Editing a minibinder against a phage head-tail joining protein

The surface that the binder covered on its target, a phage head-tail joining protein from Pseudovibrio, ran along one face of the N-terminal helix and onto neighboring strands and a loop. The helix offered aromatic and small nonpolar side chains, while the region beside it was richer in charged ones. The binder was a helical miniprotein of 67 residues. All structures and effects on binding were computed, and none was tested by experiment.

Target sequence: MTPETKKHFEKVAKAADARWAEAVELKFLKDGRQDQSRGNTTIQAILRVGNVRNTNLSGGDALKWRGRVNSAKTQLHIAKSLYTGPEIKKGDTIRAITRDGKPWFDVLHASYRDEIRIVLELGEA

Starting binder sequence: SMSKEELIALLYRGADNKDKVVRILAEAFGLDPNDVASFLDSLGYEGMSKQERKDLLKIIVEIFFDN

Computed backbone of the complex, before any changes:
């Protein structure tokens, strides 16, 4: 990707964040315990929660049975140019502190391959 | 060469088809299609509603077309 293209993509990503990002708390774990070398932090990021559509189910059990409707991924999209925190790794957690119930998600995979974004694949805690 | 408004309209017609959006943007702005595809993935394009996709496509066109 050329520097000019990257600059334009970063402008687009900034505008997207202004419209769709939310406050998310990152909690860093090592061997299942708080990693004392990586301080917890709150960031702005775009959280996309996977498909939880309850088409014919009663009550609030859709997430537990979402294996029947398993096409959408839960992801967190972080602006790489703005993120100043520690390296995010599999086993870390995030908390959607602006959403009802402030749900937790486990980091299943952290992708740094993209030049513009850090993309986290998330599982329900 | 297509006007900004014509490009937006073309993209809106194809907003539900990421591969079509990638080809249109790459051709319009002389971009590597792989870079465009990776960028849209990094924003979660396929998980966006139709209106979110349209809003994003308009932002892209305005930024690339005007600067």

At the start, F39 in the binder's third helix sat against target F9, V12 and I116, and the backbone of binder S42 formed a hydrogen bond with target H77. The binder's fourth helix lay along the target helix, reaching target W20 at one end and H8 at the other. Each variant was built on the working design, meaning the best design up to that point, and compared with it. All edits were to the binder.

1. I63→F gave a poorer predicted binder and was dropped. In the fourth helix, isoleucine had rested against target H8, K11 and V12. Phenylalanine kept the latter two but exchanged H8 for A15, and binder L31 lost its contact with target T5. The ring may have been too bulky to lie here without shifting the binder along the target helix.

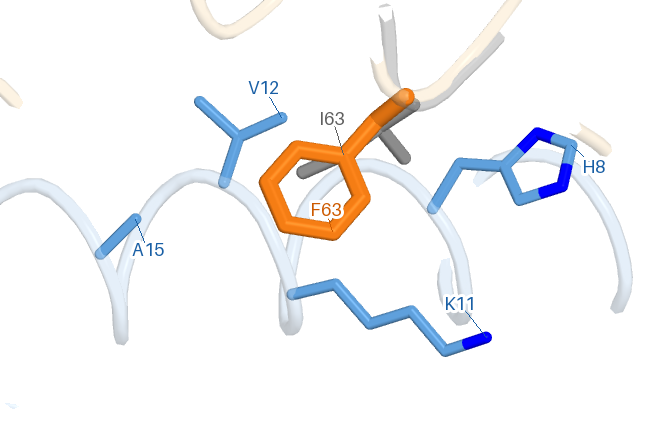
I63→F is shown with the old side chain in gray, the new one in orange, and target H8, K11, V12 and A15 in blue. Throughout, dashed lines are the polar contacts of just the one model drawn; the description keeps to bonds found in a majority of the models.

2. N67→E was predicted to be harmless, though no improvement. At the binder's C-terminus, asparagine had made a backbone hydrogen bond to target H8. Glutamate instead leaned on H8 and formed a salt bridge with target K11, while binder L31 lost target T5 and binder I63 lost target H8. The gains and losses may have offset each other, and the working design stayed as it was.

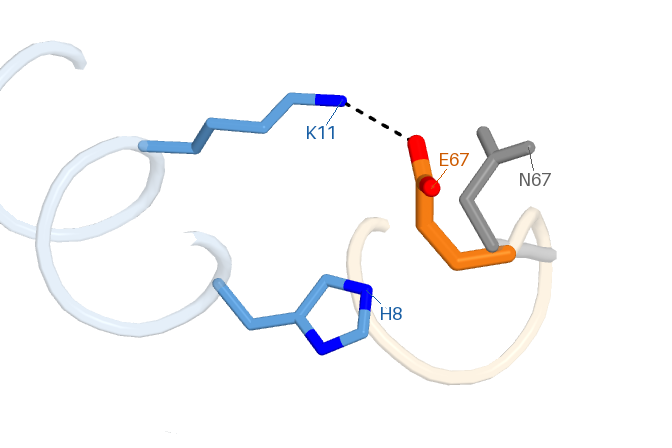
N67→E is shown beside target H8 and K11.

3. G47→L/I63→V was predicted to strengthen binding. Glycine, in the loop between the third and fourth helices, had only grazed target R48, whereas leucine lay against target R48, K73 and Q75. Valine preserved the contacts with target H8, K11 and V12, and binder L43 gained one with target R117. Leucine plausibly helped by covering the nonpolar stems of long polar side chains, but neither edit was tested alone. Both entered the working design.

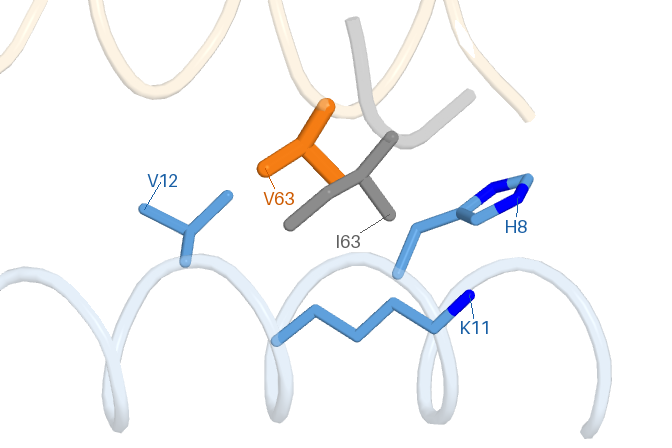
I63→V is shown with target H8, K11 and V12.

4. With F39→W/M48→E, the design was far less likely to bind, by the model. Tryptophan still met target F9 and V12 but lost I116, and binder L43 parted from target R117. Glutamate in the binder loop kept methionine's contact with target R48 and added a salt bridge to it. A poor fit of the larger ring may have outweighed that new charge pair. Neither edit was kept.

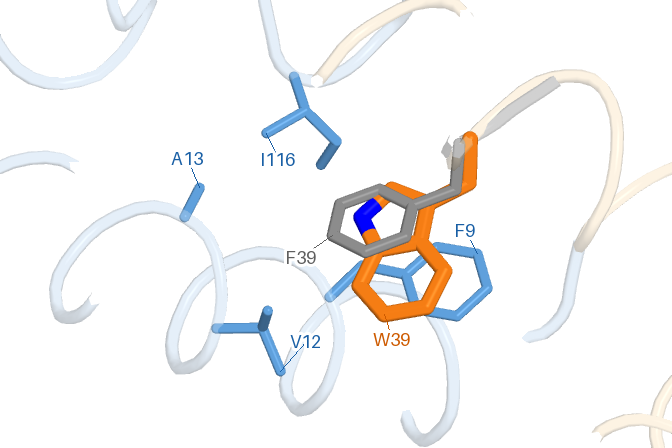
F39→W is shown among target F9, V12, A13 and I116.

5. S38→Q/S42→L was predicted to be very harmful and was discarded. In the third helix, S38 had brushed target D114, and glutamine found no lasting partner. Leucine at 42 retained the backbone hydrogen bond to target H77 and the contact with D114, but both it and binder L43 lost target R117. Separation from that arginine may have contributed, although these modest changes did not fully explain so large a drop.

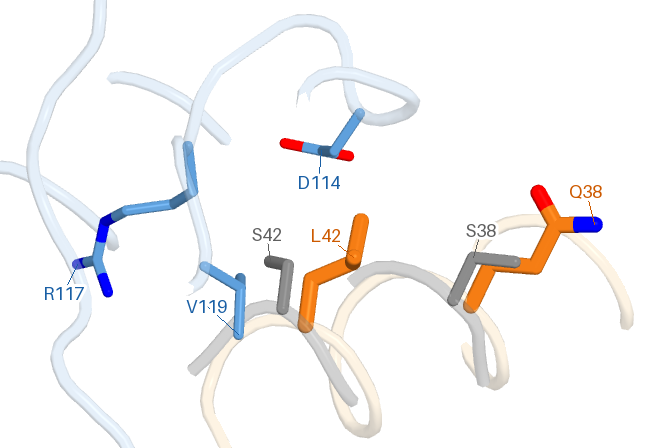
S38→Q/S42→L is shown near target D114, R117 and V119.

6. L56→M/I59→F weakened predicted binding. In the fourth helix, methionine added target A16 to the existing W20 contact, while phenylalanine kept target A15 but left V12 for R19 and W20. Binder L43 also lost target R117, and binder D55 lost target R19. The new ring may have crowded its neighbors while giving up useful nonpolar contact, though the edits were not separated. The pair was set aside.

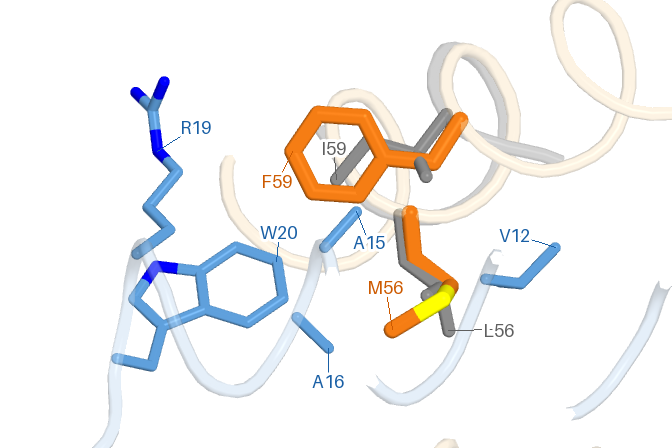
L56→M/I59→F is shown along target V12, A15, A16, R19 and W20.

7. S42→A/L56→F made a better predicted binder. Alanine kept serine's contacts with target D114 and R117, along with the hydrogen bond to target H77, which came from the backbone and needed no hydroxyl. At 56, leucine had reached only target W20, whereas phenylalanine spanned V12, A16 and W20. Broader coverage of this nonpolar face was a possible reason, but the gain belonged to the pair. Both edits were carried forward.

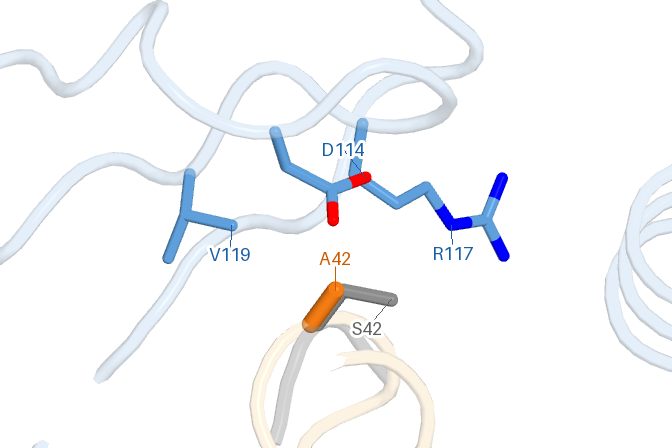
S42→A is shown with target D114, R117 and V119.

8. F39→I/E52→Y was predicted to weaken binding greatly. Isoleucine held on to target F9 and I116 and picked up M1, but no longer reached V12. In the fourth helix, tyrosine lay against target W20 and R48 without the salt bridge that glutamate had made to R48. Losing either the ring at 39 or the charge at 52 could have been costly, and the working design kept both.

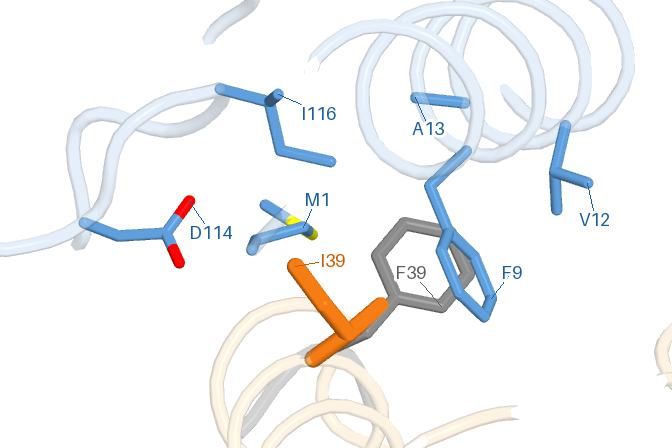
F39→I is shown with target M1, F9, V12 and I116.

9. F39→I/E52→R produced a much poorer predicted binder and was not retained. Isoleucine again traded target V12 for M1. Arginine kept the contact with target W20 but replaced the salt bridge to target R48 with a potentially repulsive like charge. Binder L47, M48 and D55 lost their contacts with target K73, R48 and R19, respectively, while binder L31 gained target T5 and binder I59 gained target R19. Since both positions had changed again, the cause remained unresolved.

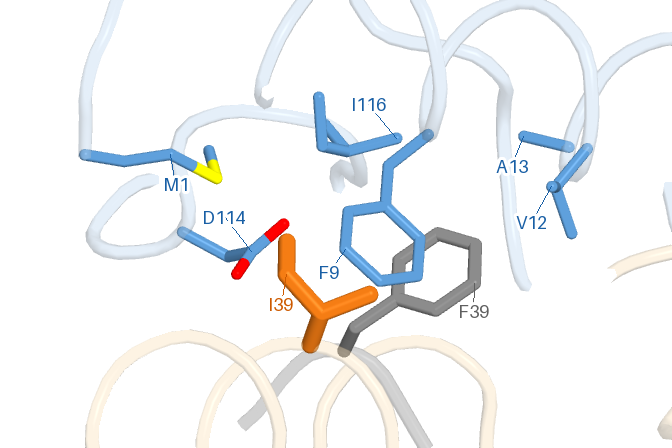
F39→I is shown amid target M1, F9, V12, A13, D114 and I116.

10. L31→D/D35→P left the design far less likely to bind, by the model. In the loop before the third helix, aspartate gave up leucine's contact with target F9 and formed hydrogen bonds to target T2 and T5. Proline kept the contact with target M1. Binder V36 gained target F9, and binder I59 lost target A15. Partly burying a charge or constraining the helix backbone may have cost more than the new bonds returned. Both edits were dropped.

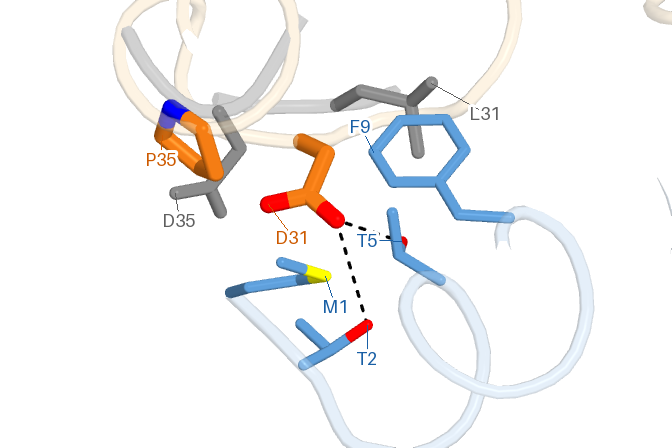
L31→D/D35→P is shown beside target M1, T2, T5 and F9.

11. D35→Y/D55→W made little difference to predicted binding. Tyrosine added target F9 to the contact with M1. Tryptophan spread over target A15, A16, R19 and W20 but gave up aspartate's salt bridge to R19. Binder L43 lost a backbone hydrogen bond to target R48, binder M48 moved from that arginine to target W20, and binder I59 lost target A15. The added aromatic surface seemed only to balance these losses, and the variant was not adopted.

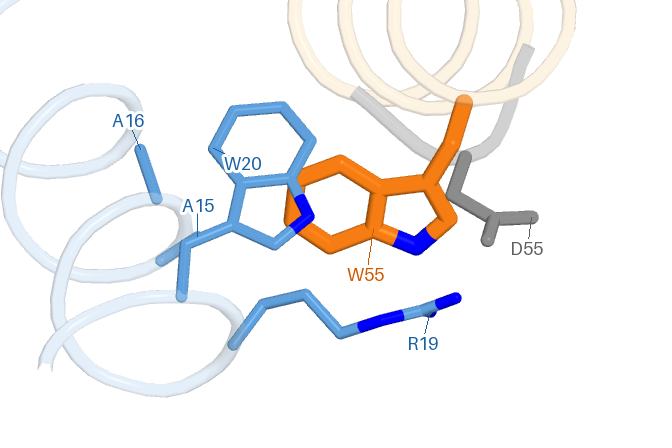
D55→W is shown with target A15, A16, R19 and W20.

12. F39→Y was predicted to be strongly harmful. Tyrosine touched target F9, V12 and I116 just as phenylalanine had, so its partners alone did not explain the result. Elsewhere, binder L31 moved from target F9 to T5, binder A42 lost target R117, and binder L47 lost target R48. The added hydroxyl probably suited this nonpolar pocket poorly and disturbed the seating of the binder. Phenylalanine stayed.

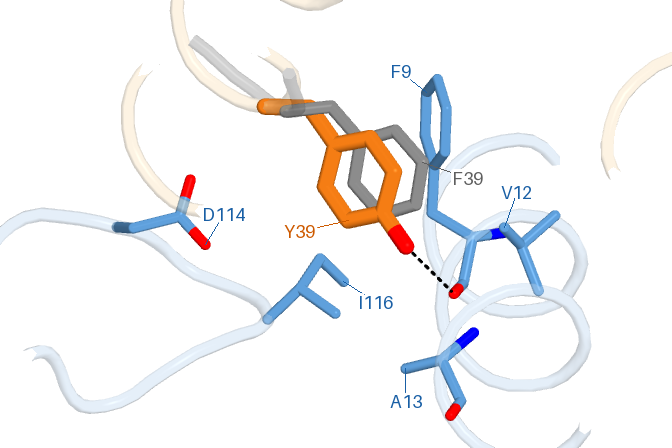
F39→Y is shown among target F9, V12, A13, D114 and I116.

13. L43→Y/M48→W yielded a poorer predicted binder. In the third helix, tyrosine kept target A13 and R117, added A16 and formed a hydrogen bond to R117, but lost leucine's backbone hydrogen bond to target R48. Tryptophan reached target W20 as well as R48. Binder L31, A42 and L47 lost target F9, R117 and R48, respectively, suggesting that the large rings gained contact at their neighbors' expense. The working design was unchanged.

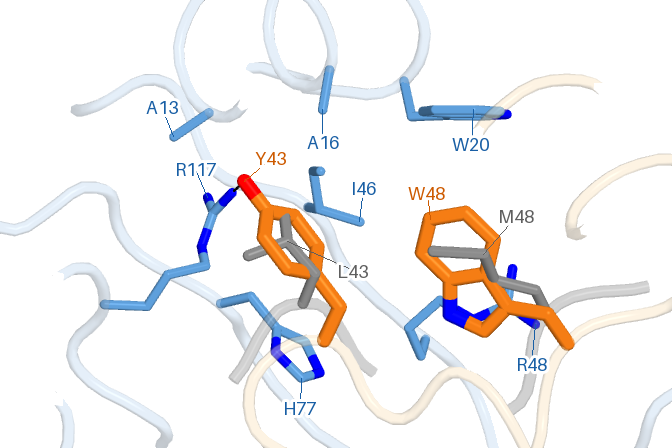
L43→Y/M48→W is shown with target A13, A16, W20, R48 and R117.

14. L43→E was predicted to be helpful. Glutamate kept the backbone hydrogen bond to target R48 and the contact with target R117, with which it now formed a salt bridge. Leucine's contact with target A13 disappeared, as did that between binder L31 and target F9. Pairing with the arginine's positive charge was apparently worth more than the lost nonpolar contact. This single edit joined the working design.

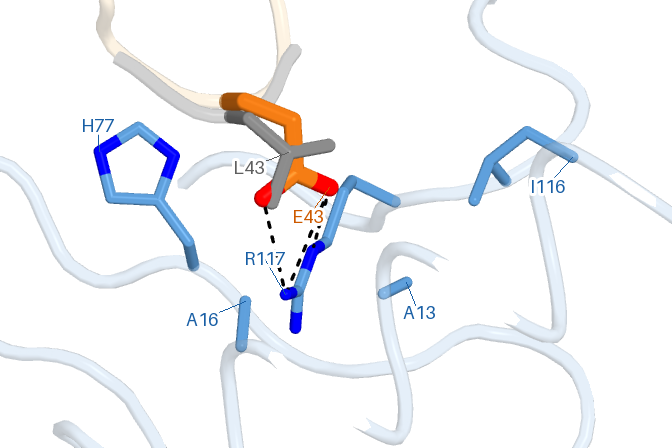
L43→E is shown near target A13, A16, H77, I116 and R117.

15. R53→K left the design about as likely to bind, by the model. Neither side chain made a persistent contact with the target from this position in the fourth helix, and the positive charge was conserved, which probably explained the indifference. Binder E52 lost its contact with target W20 at no evident cost. Arginine was retained.

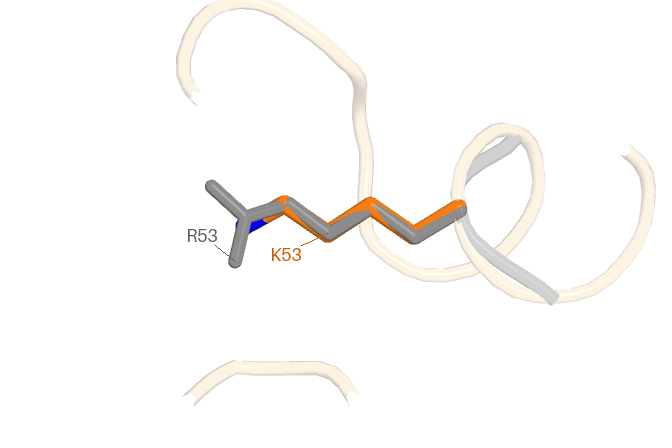
R53→K is shown with no target residue near enough to be drawn.

16. F56→V/N67→Y was predicted to be roughly neutral and was not taken forward. Phenylalanine had covered target V12, A16 and W20, whereas valine only skimmed W20. Tyrosine rested on target H8 as asparagine had, and binder S38 gained a hydrogen bond to target D114. Either the ring at 56 mattered less than its contacts suggested, or the other changes made up for its removal.

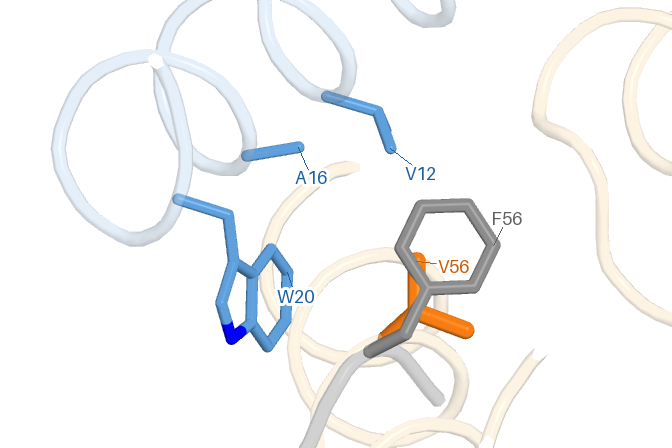
F56→V is shown with target V12, A16 and W20.

17. E43→F/N67→E was predicted to weaken binding. Phenylalanine kept the backbone hydrogen bond to target R48 and touched target A13, A16, I46 and R117, but could not form the salt bridge to R117. Glutamate at 67 again paired with target K11. Because N67→E alone had been neutral in an earlier design, the lost charge at 43 was the likelier cause. Neither edit was kept.

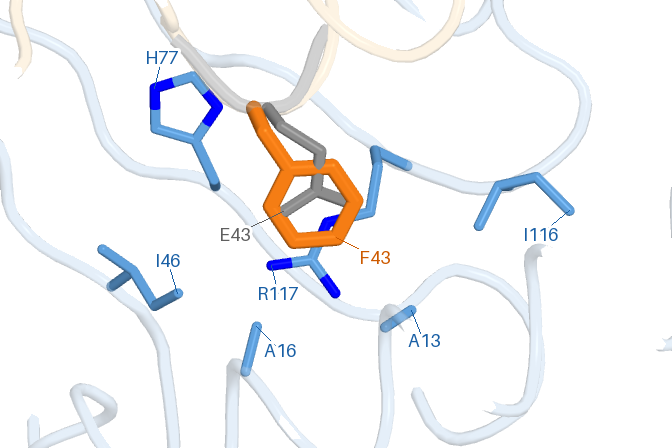
E43→F is shown among target A13, A16, I46 and R117.

18. With D55→G/V63→A, the design was neither a better nor a poorer predicted binder. Glycine lost the salt bridge to target R19 and kept only faint contact with R19 and W20. Alanine still met target K11 but fell short of H8 and V12. The contacts did not explain why so much could be removed, though these side chains may simply have contributed little. The working design kept D55 and V63.

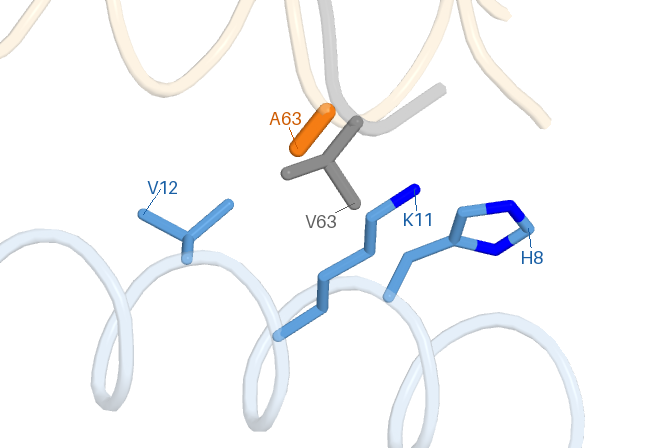
V63→A is shown beside target H8, K11 and V12.

19. A42→Y was predicted to be harmless but brought no gain. Tyrosine preserved the backbone hydrogen bond to target H77 and the contact with D114, exchanged target R117 for V119, and added a hydrogen bond to target R113. The position evidently had room for a large side chain, so bulk at 42 alone was an unlikely explanation for variant 5. Alanine remained.

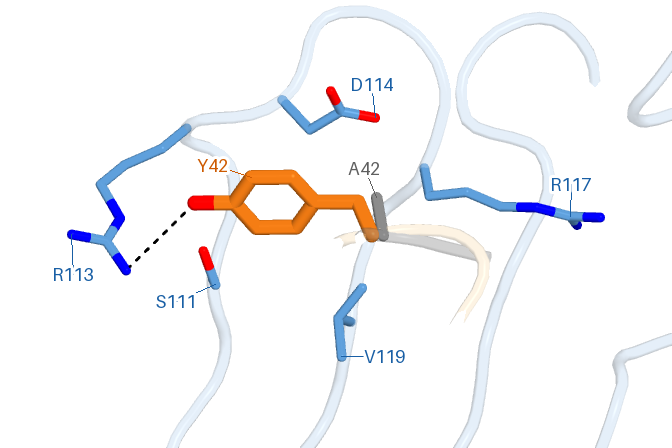
A42→Y is shown with target R113, D114, R117 and V119.

The best design overall was variant 14, which carried S42→A/L43→E/G47→L/L56→F/I63→V. It was a far better predicted binder than the starting design, and its interface was modeled with confidence.

Final binder sequence: SMSKEELIALLYRGADNKDKVVRILAEAFGLDPNDVASFLDAEGYELMSKQERKDFLKIIVEVFFDN

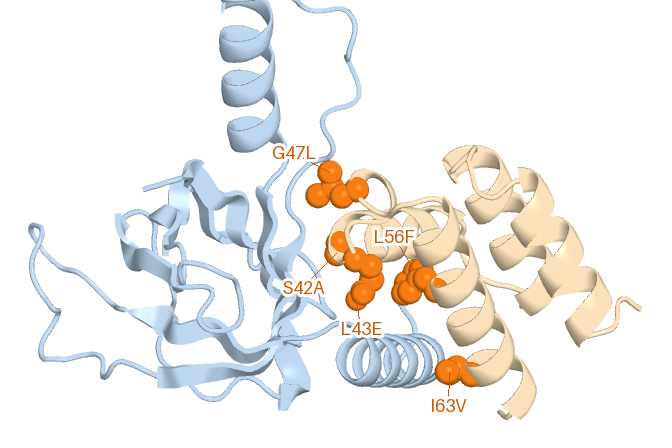
The whole final complex is shown with the target in pale blue, the binder in pale orange, and the side chains that differ from the start as orange spheres.

Taken together, the predictions favored a binder that covered the target helix with nonpolar side chains and met the neighboring arginines with acidic ones. The clearest preferences were at binder positions 39 and 43. Phenylalanine at 39 suited the pocket formed by target F9, V12 and I116. Every variant that replaced it fared far worse, including the one that only added a hydroxyl. At 43, glutamate paired with target R117 was favored over leucine, and both variants with an aromatic ring there lost ground.

Around these positions, the favored design had a backbone hydrogen bond from binder 42 to target H77, with alanine or tyrosine serving about equally, and leucine at binder 47 against target R48, K73 and Q75. Binder E52 paired with target R48, while binder F56, I59, I60, V63 and F64 lined the target helix from H8 to W20. The separate worth of L47, E52, F56 and I59 was not isolated, and I60 and F64 were never edited. Smaller side chains at binder 55, 56 and 63 were tolerated in paired edits, and binder 53 and 67 appeared permissive.

The predictions argued against replacing binder F39 or placing phenylalanine at 63, and against the combinations S38→Q/S42→L, L56→M/I59→F and L31→D/D35→P. Extra rings, hydrogen bonds and salt bridges often brought no predicted benefit, so each new contact had to be weighed against what the rest of the binder lost.